Student: A tryptophan sits on a helix in this site, with a phenylalanine and lysines nearby. The target is an HNH domain-containing protein from Cyanophyceae, and the binder is an 88-residue minibinder.

Target sequence: MPQSCELCHREMSALTEHHLIPRQKTKRKGLDPSSTIQICSACHRQIHTLYDNSYLALHLGTLEKLKQDPQLQKFFAWVHKQDPNKRVKIDRKR

Starting binder: DRLLRSLARMTESVLDEGAARGEHTFSLGRLMNAIFMRAETDEEMNLVMDQQAALLDENGDDPHAMISSGQMRRYLRRFIREQLRRQQ

Backbone model:
Amino acid sequence: MPQSCELCHREMSALTEHHLIPRQKTKRKGLDPSSTIQICSACHRQIHTLYDNSYLALHLGTLEKLKQDPQLQKFFAWVHKQDPNKRVKIDRKR
Amino acid sequence: DRLLRSLARMTESVLDEGAARGEHTFSLGRLMNAIFMRAETDEEMNLVMDQQAALLDENGDDPHAMISSGQMRRYLRRFIREQLRRQQ
């Protein structure tokens, strides 16, 4: 089944799960299926490179807020242009 | 070449701004993002992201690793030399 990254929209062979709100905060309310998003490893890595979990939960706790962040928008536009045949496989280098 | 000089300019600009604030060590993630935000063309962005990958590799894929200004300049010089060798 083809899988699209919810942030950069590239089709990837595998996606990662990003929790919009830390699990500790959602345990009482029950996990809302919309509280996680499926994103490629490149997007997931960049988000955590820029922001810690507290900042993410407080300021970027929805898909829409992630899409609107100016620093992330620049990264998403860049990664979207990357050749689909050069999929980011979380290879460090070779 | 023009692109590699642009990378050096962007990197030095970030380090100089830090020095103006009295900062001489940086988290790798903050440093990489500050350089990326200065890139203006797709070619510059591609090169900065290649630099970011090399820096992460040198630091165990830890964006919270602390990098001194001197270390960053050394990494920059090594990265530029490697890019020039690849153009052979």

How does the binder meet that tryptophan?

Tutor: It surrounds target W78 with F36, M45 and M49, and hydrogen-bonds to it through N46. All the structures and binding changes we discuss are computed, not measured.

Student: What does G29N+F36E do to the starting design?

Tutor: Predicted binding is greatly reduced. On binder helix 2, G29 only grazes target T49, but F36 lies against target K74, F75 and W78. The variant cannot be placed reliably. A carboxylate probably suits that aromatic patch poorly, although G29N may contribute.

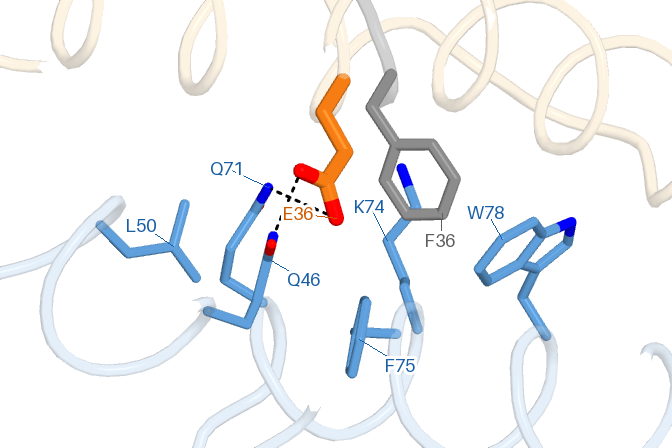
Binder F36E near target K74, F75 and W78, with the old side chain gray, the new one orange and target residues blue. Only one of the repeated predictions is pictured each time, with dashes for its possible hydrogen bonds; some don't hold up in repeat predictions, and the text doesn't count them.

Student: And F36V+P63L?

Tutor: The modelled interaction gets weaker, with no dependable arrangement for the complex. Valine is hydrophobic, but may be too short to cover target F75 and W78 as phenylalanine does. The binder also loses a rigid loop proline that rests on target T49, so either mutation could be responsible.

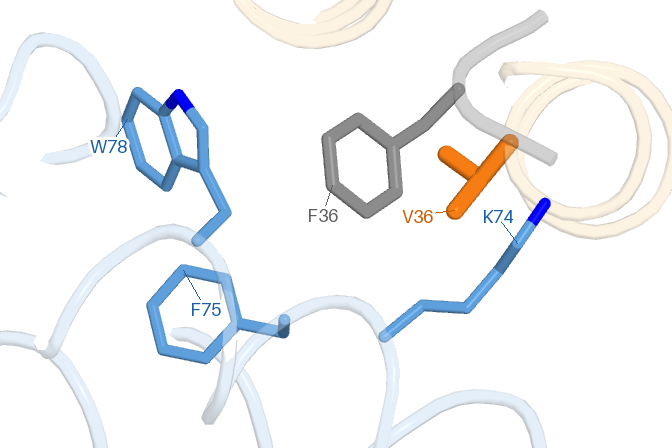
Binder F36V beside target K74, F75 and W78.

Student: What about N46D+M49S, on binder helix 3?

Tutor: That pair is predicted to be deleterious. Binder D46 keeps the hydrogen bond to target W78. However, M49 reaches both F75 and W78 on the target, while serine reaches only W78, so lost nonpolar contact is the likelier cause.

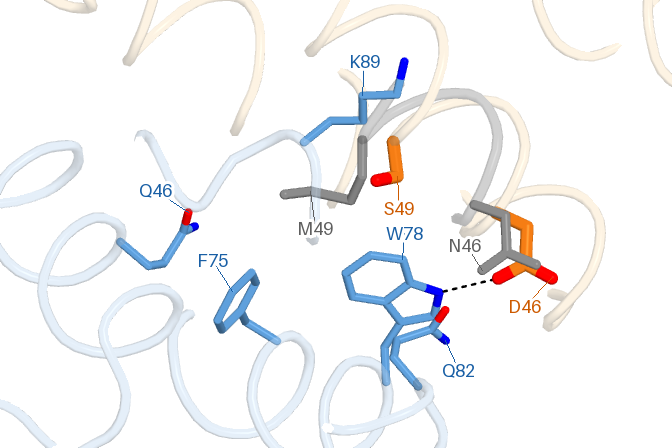
Binder N46D+M49S with target F75, W78 and K89.

Student: How does T11V+L55A fare?

Tutor: Predicted binding is essentially unchanged. Neither binder position, on helices 1 and 3, touches the target steadily before or after. Elsewhere, binder D57 gains a salt bridge to target R92, and binder F36 trades target W78 for Q71. The starting design remains the running best.

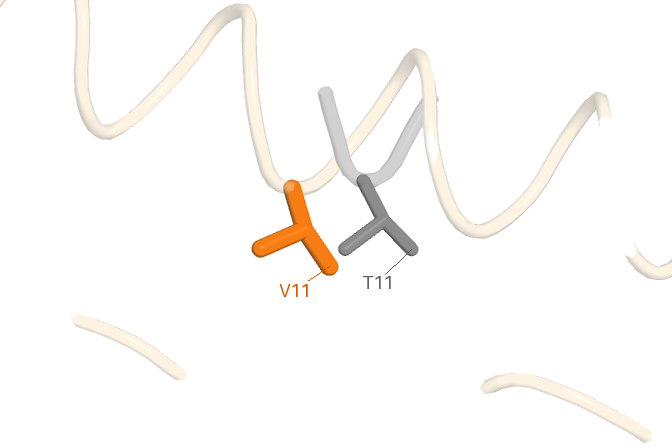
Binder T11V, with no target residue close enough to draw.

Student: What happens with R38M+L56A?

Tutor: It is predicted to be neutral. Binder R38 only brushes target K74, and methionine makes no lasting contact, while A56 comes just within reach of target R45. The binder shifts, with F36 exchanging target W78 for L50 and N33 losing its hydrogen bond to target Q71, at no evident net cost.

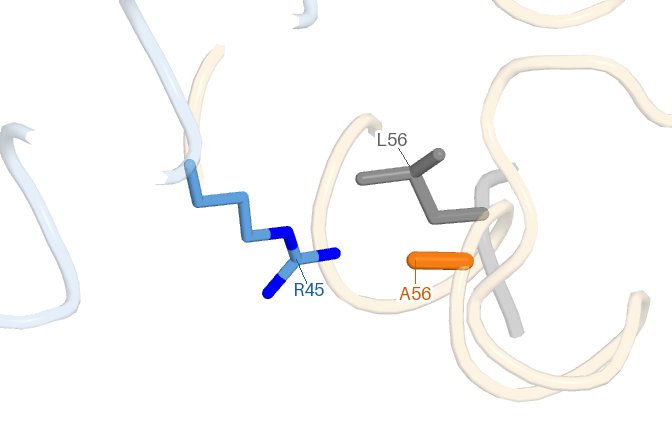
Binder L56A near target R45.

Student: And G29L+F36E?

Tutor: This variant underperforms badly in silico and has no trustworthy bound structure. Glutamate at binder position 36 has now fared poorly with two different partners, which suggests that the ring against target F75 and W78 matters. Both variants also replace G29, though, so crowding there remains possible.

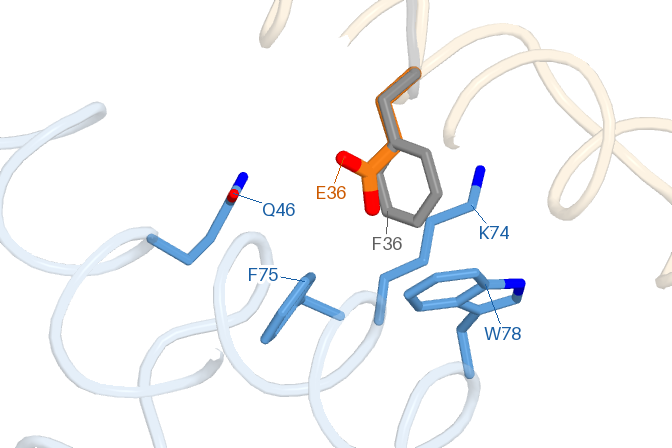
Binder F36E, laid onto the earlier design's pose, with target K74, F75 and W78.

Student: What comes of L56W+D61E?

Tutor: Predicted affinity stays about level. Binder L56 has no steady partner, whereas tryptophan lies against target R45 and T49. In the binder loop, D61's salt bridge to target R45 gives way to a backbone hydrogen bond from E61. The changes may offset each other, or both may matter little.

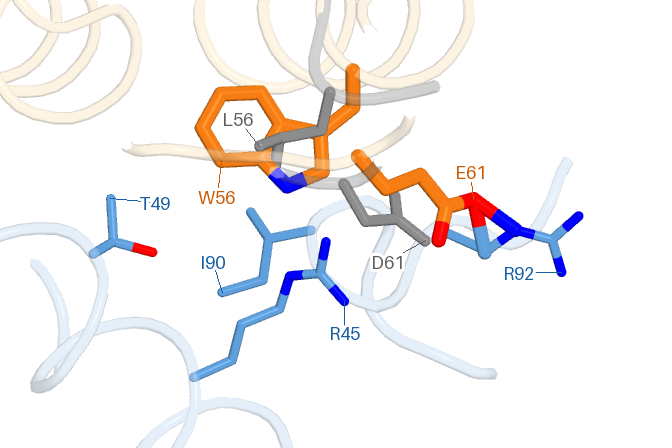
Binder L56W+D61E with target R45, T49, I90 and R92.

Student: What about M32A+D61G?

Tutor: The modelled interaction is about as strong as before. The binder loses a glancing contact between M32 and target T49, along with the salt bridge to target R45. That bridge seems dispensable, as ion pairs exposed to water often are.

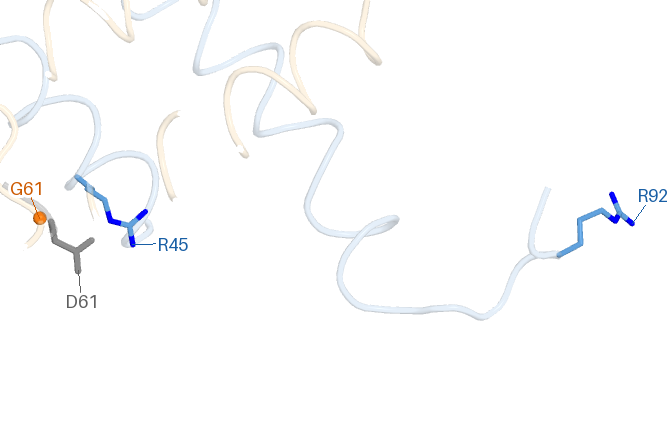
Binder D61G near target R45 and R92.

Student: How does R30Q+N33M do, on binder helix 2?

Tutor: It matches the running best in silico and is not kept. Neither R30 nor Q30 holds a target contact here. Binder N33 touches target L50 and hydrogen-bonds to Q71; methionine loses the bond but lies against L50, Y51 and Q71. Binder F36 also slips off target W78, perhaps cancelling any gain.

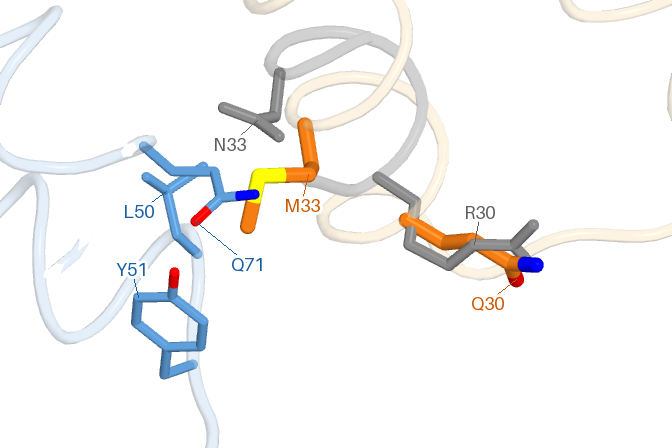
Binder R30Q+N33M with target L50, Y51 and Q71.

Student: And M37N+Q52Y?

Tutor: Predicted affinity increases greatly, making this the running best. Binder M37 rests against target Q71 and K74, and asparagine keeps only the backbone hydrogen bond to K74. On binder helix 3, Q52 hydrogen-bonds to target Q46, while tyrosine instead meets the nonpolar side chain of target I90.

Their neighbors adjust too. Binder N33 switches its hydrogen bond from target Q71 to Q46, and binder R30 now leans on target L50 and bonds to its backbone. The new hydrophobic contact and this rearrangement plausibly explain the gain, but neither mutation can be credited alone.

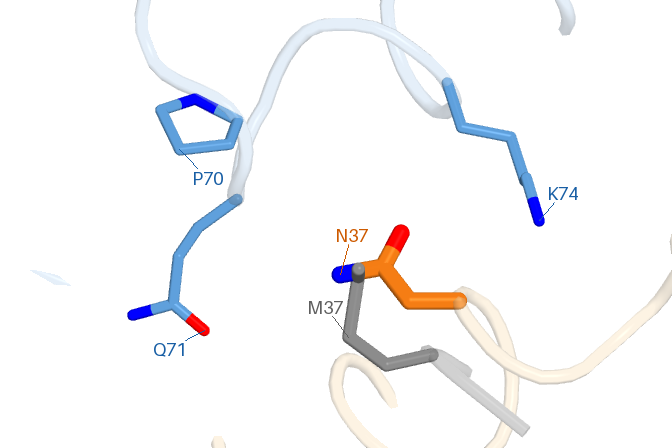
Binder M37N beside target P70, Q71 and K74.

Student: With those two carried forward, what does M45E+A53D do?

Tutor: Its predicted effect is neutral. Binder E45 keeps methionine's contacts with target K74 and W78 and adds salt bridges to K74 and K81, while binder N37 loses its bond to K74. Binder position 53 touches target K89 either way. The cost of stripping water from the charges may cancel what they earn.

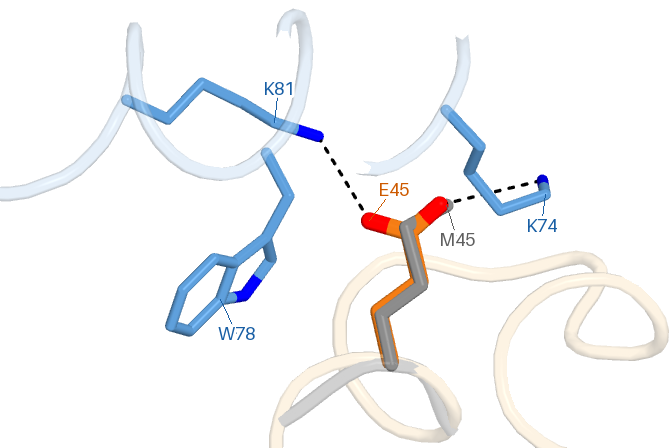
Binder M45E with target K74, W78 and K81.

Student: What about M49R+A53M?

Tutor: Predicted binding is reduced. Arginine at binder position 49 still meets target F75 and W78 but loses I90, as does binder L56. Where A53 sits against target K89, methionine only skims K89, I90 and R92. A looser fit to this target loop is a plausible cause, as is adding positive charge near a basic surface.

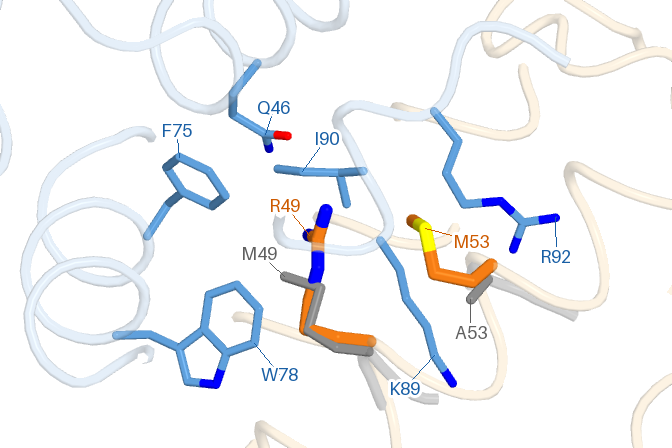
Binder M49R+A53M with target F75, W78, K89, I90 and R92.

Student: How does N46D+D61L turn out?

Tutor: It is predicted to be beneficial and becomes the running best. Binder D46 hydrogen-bonds to target W78 just as asparagine does. Binder L61 gives up the salt bridge to target R45, keeps the backbone bond, and extends its contact from target R94 to R92 and K93 as well.

Arginine and lysine have long hydrocarbon stems on which a leucine can rest. That may explain the gain, since the variants with glutamate or glycine here are neutral, but a contribution from D46 cannot be excluded.

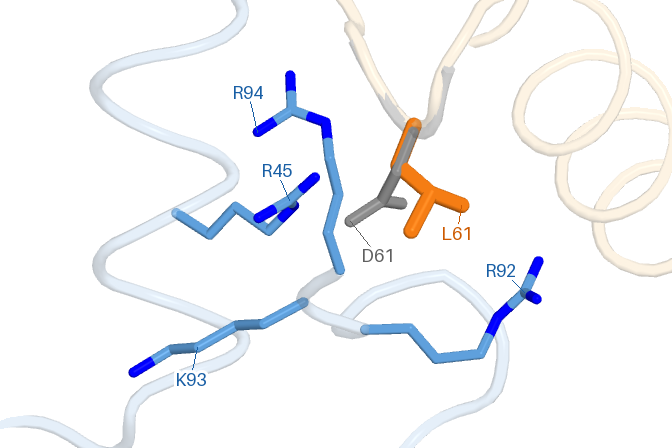
Binder D61L with target R45, R92, K93 and R94.

Student: Building on that design, what does N33S+M49W do?

Tutor: The modelled interaction gets much weaker. Binder S33 retains the hydrogen bond to target Q46 but lacks asparagine's contacts with L50 and Q71. Binder W49 still touches target F75 and W78, but meets V88 in place of K89 and I90. Backbone bonds from binder A53 to target R92 and from binder L61 to target R45 also vanish. The bulky ring may fit less well than flexible methionine, though serine could share the blame.

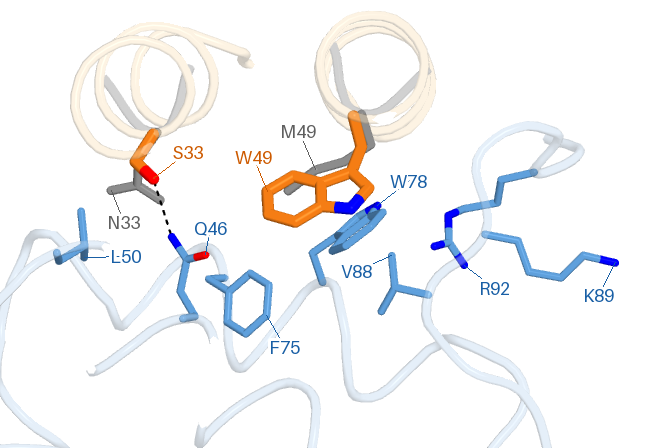
Binder N33S+M49W with target Q46, L50, F75, W78 and V88.

Student: And M45Y+M49K?

Tutor: Predicted affinity decreases sharply. In the running best, both methionines touch target W78, with M45 also against K74 and M49 against F75, K89 and I90. The variant's placement is too uncertain to read new contacts. Burying lysine's charge is probably costly, and tyrosine's role is unclear.

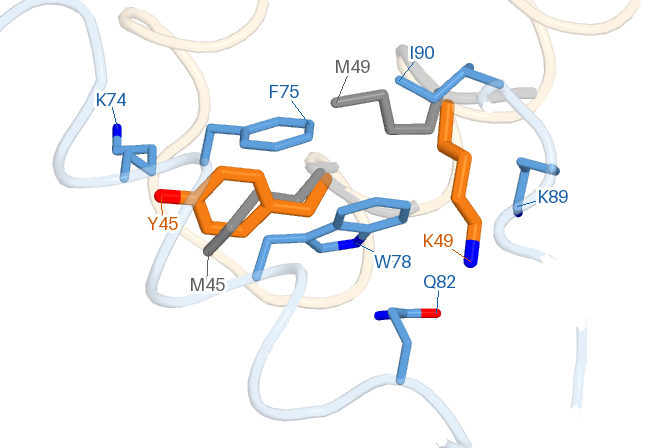
Binder M45Y+M49K, laid onto the earlier design's pose, with target K74, F75, W78 and I90.

Student: What happens with R30V+P63Y?

Tutor: It underperforms the running best by a wide margin in silico, and no reliable binding geometry emerges. Valine's side chain cannot reproduce R30's hydrogen bond to the backbone of target L50, and tyrosine may disturb the binder loop where P63 meets target T49. Both variants that replace this proline fare poorly, but each carries a second mutation.

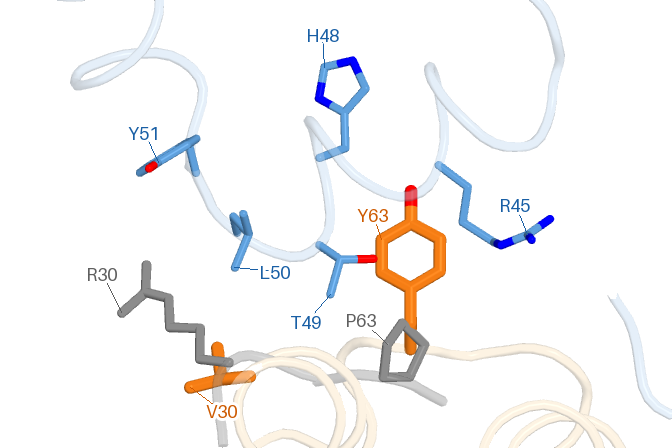
Binder R30V+P63Y with target H48, T49, L50 and Y51.

Student: Which design is best overall?

Tutor: The one carrying M37N+N46D+Q52Y+D61L. Its predicted binding is far better than the starting design's, and its interface is modelled with confidence.

Final binder: DRLLRSLARMTESVLDEGAARGEHTFSLGRLMNAIFNRAETDEEMDLVMDQYAALLDENGLDPHAMISSGQMRRYLRRFIREQLRRQQ

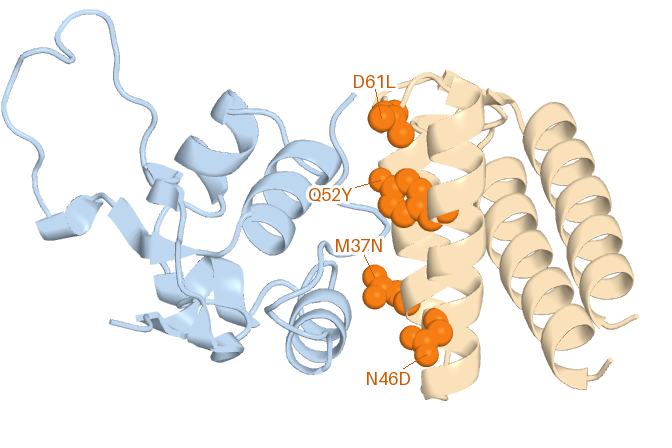
The whole final complex, with the target pale blue, the binder pale orange and side chains that differ from the start as orange spheres.

Student: So what does this target want from a binder?

Tutor: The predictions favor a hydrophobic center over target F75 and W78, with an aromatic ring at binder position 36 and a flexible, uncharged methionine at 49 that also reaches target I90. Along the target loop from I90 to R94, they favor nonpolar contact, supplied by binder Y52, L56 and L61.

Around that center, the favored design uses hydrogen-bonding side chains: binder R30 to the backbone of target L50, N33 to target Q46, N37 to the backbone of target Q71, and D46 to target W78. It also keeps binder P63 against target T49.

Because the mutations come in pairs, individual roles remain inferences. Still, the predictions argue against a charged or small residue at binder position 36 and a tiny, basic or very bulky one at 49, and they advise care in replacing G29, R30 or P63. Although the site is rich in lysine and arginine, extra salt bridges bring no clear predicted gain, and close nonpolar fit appears to count for more.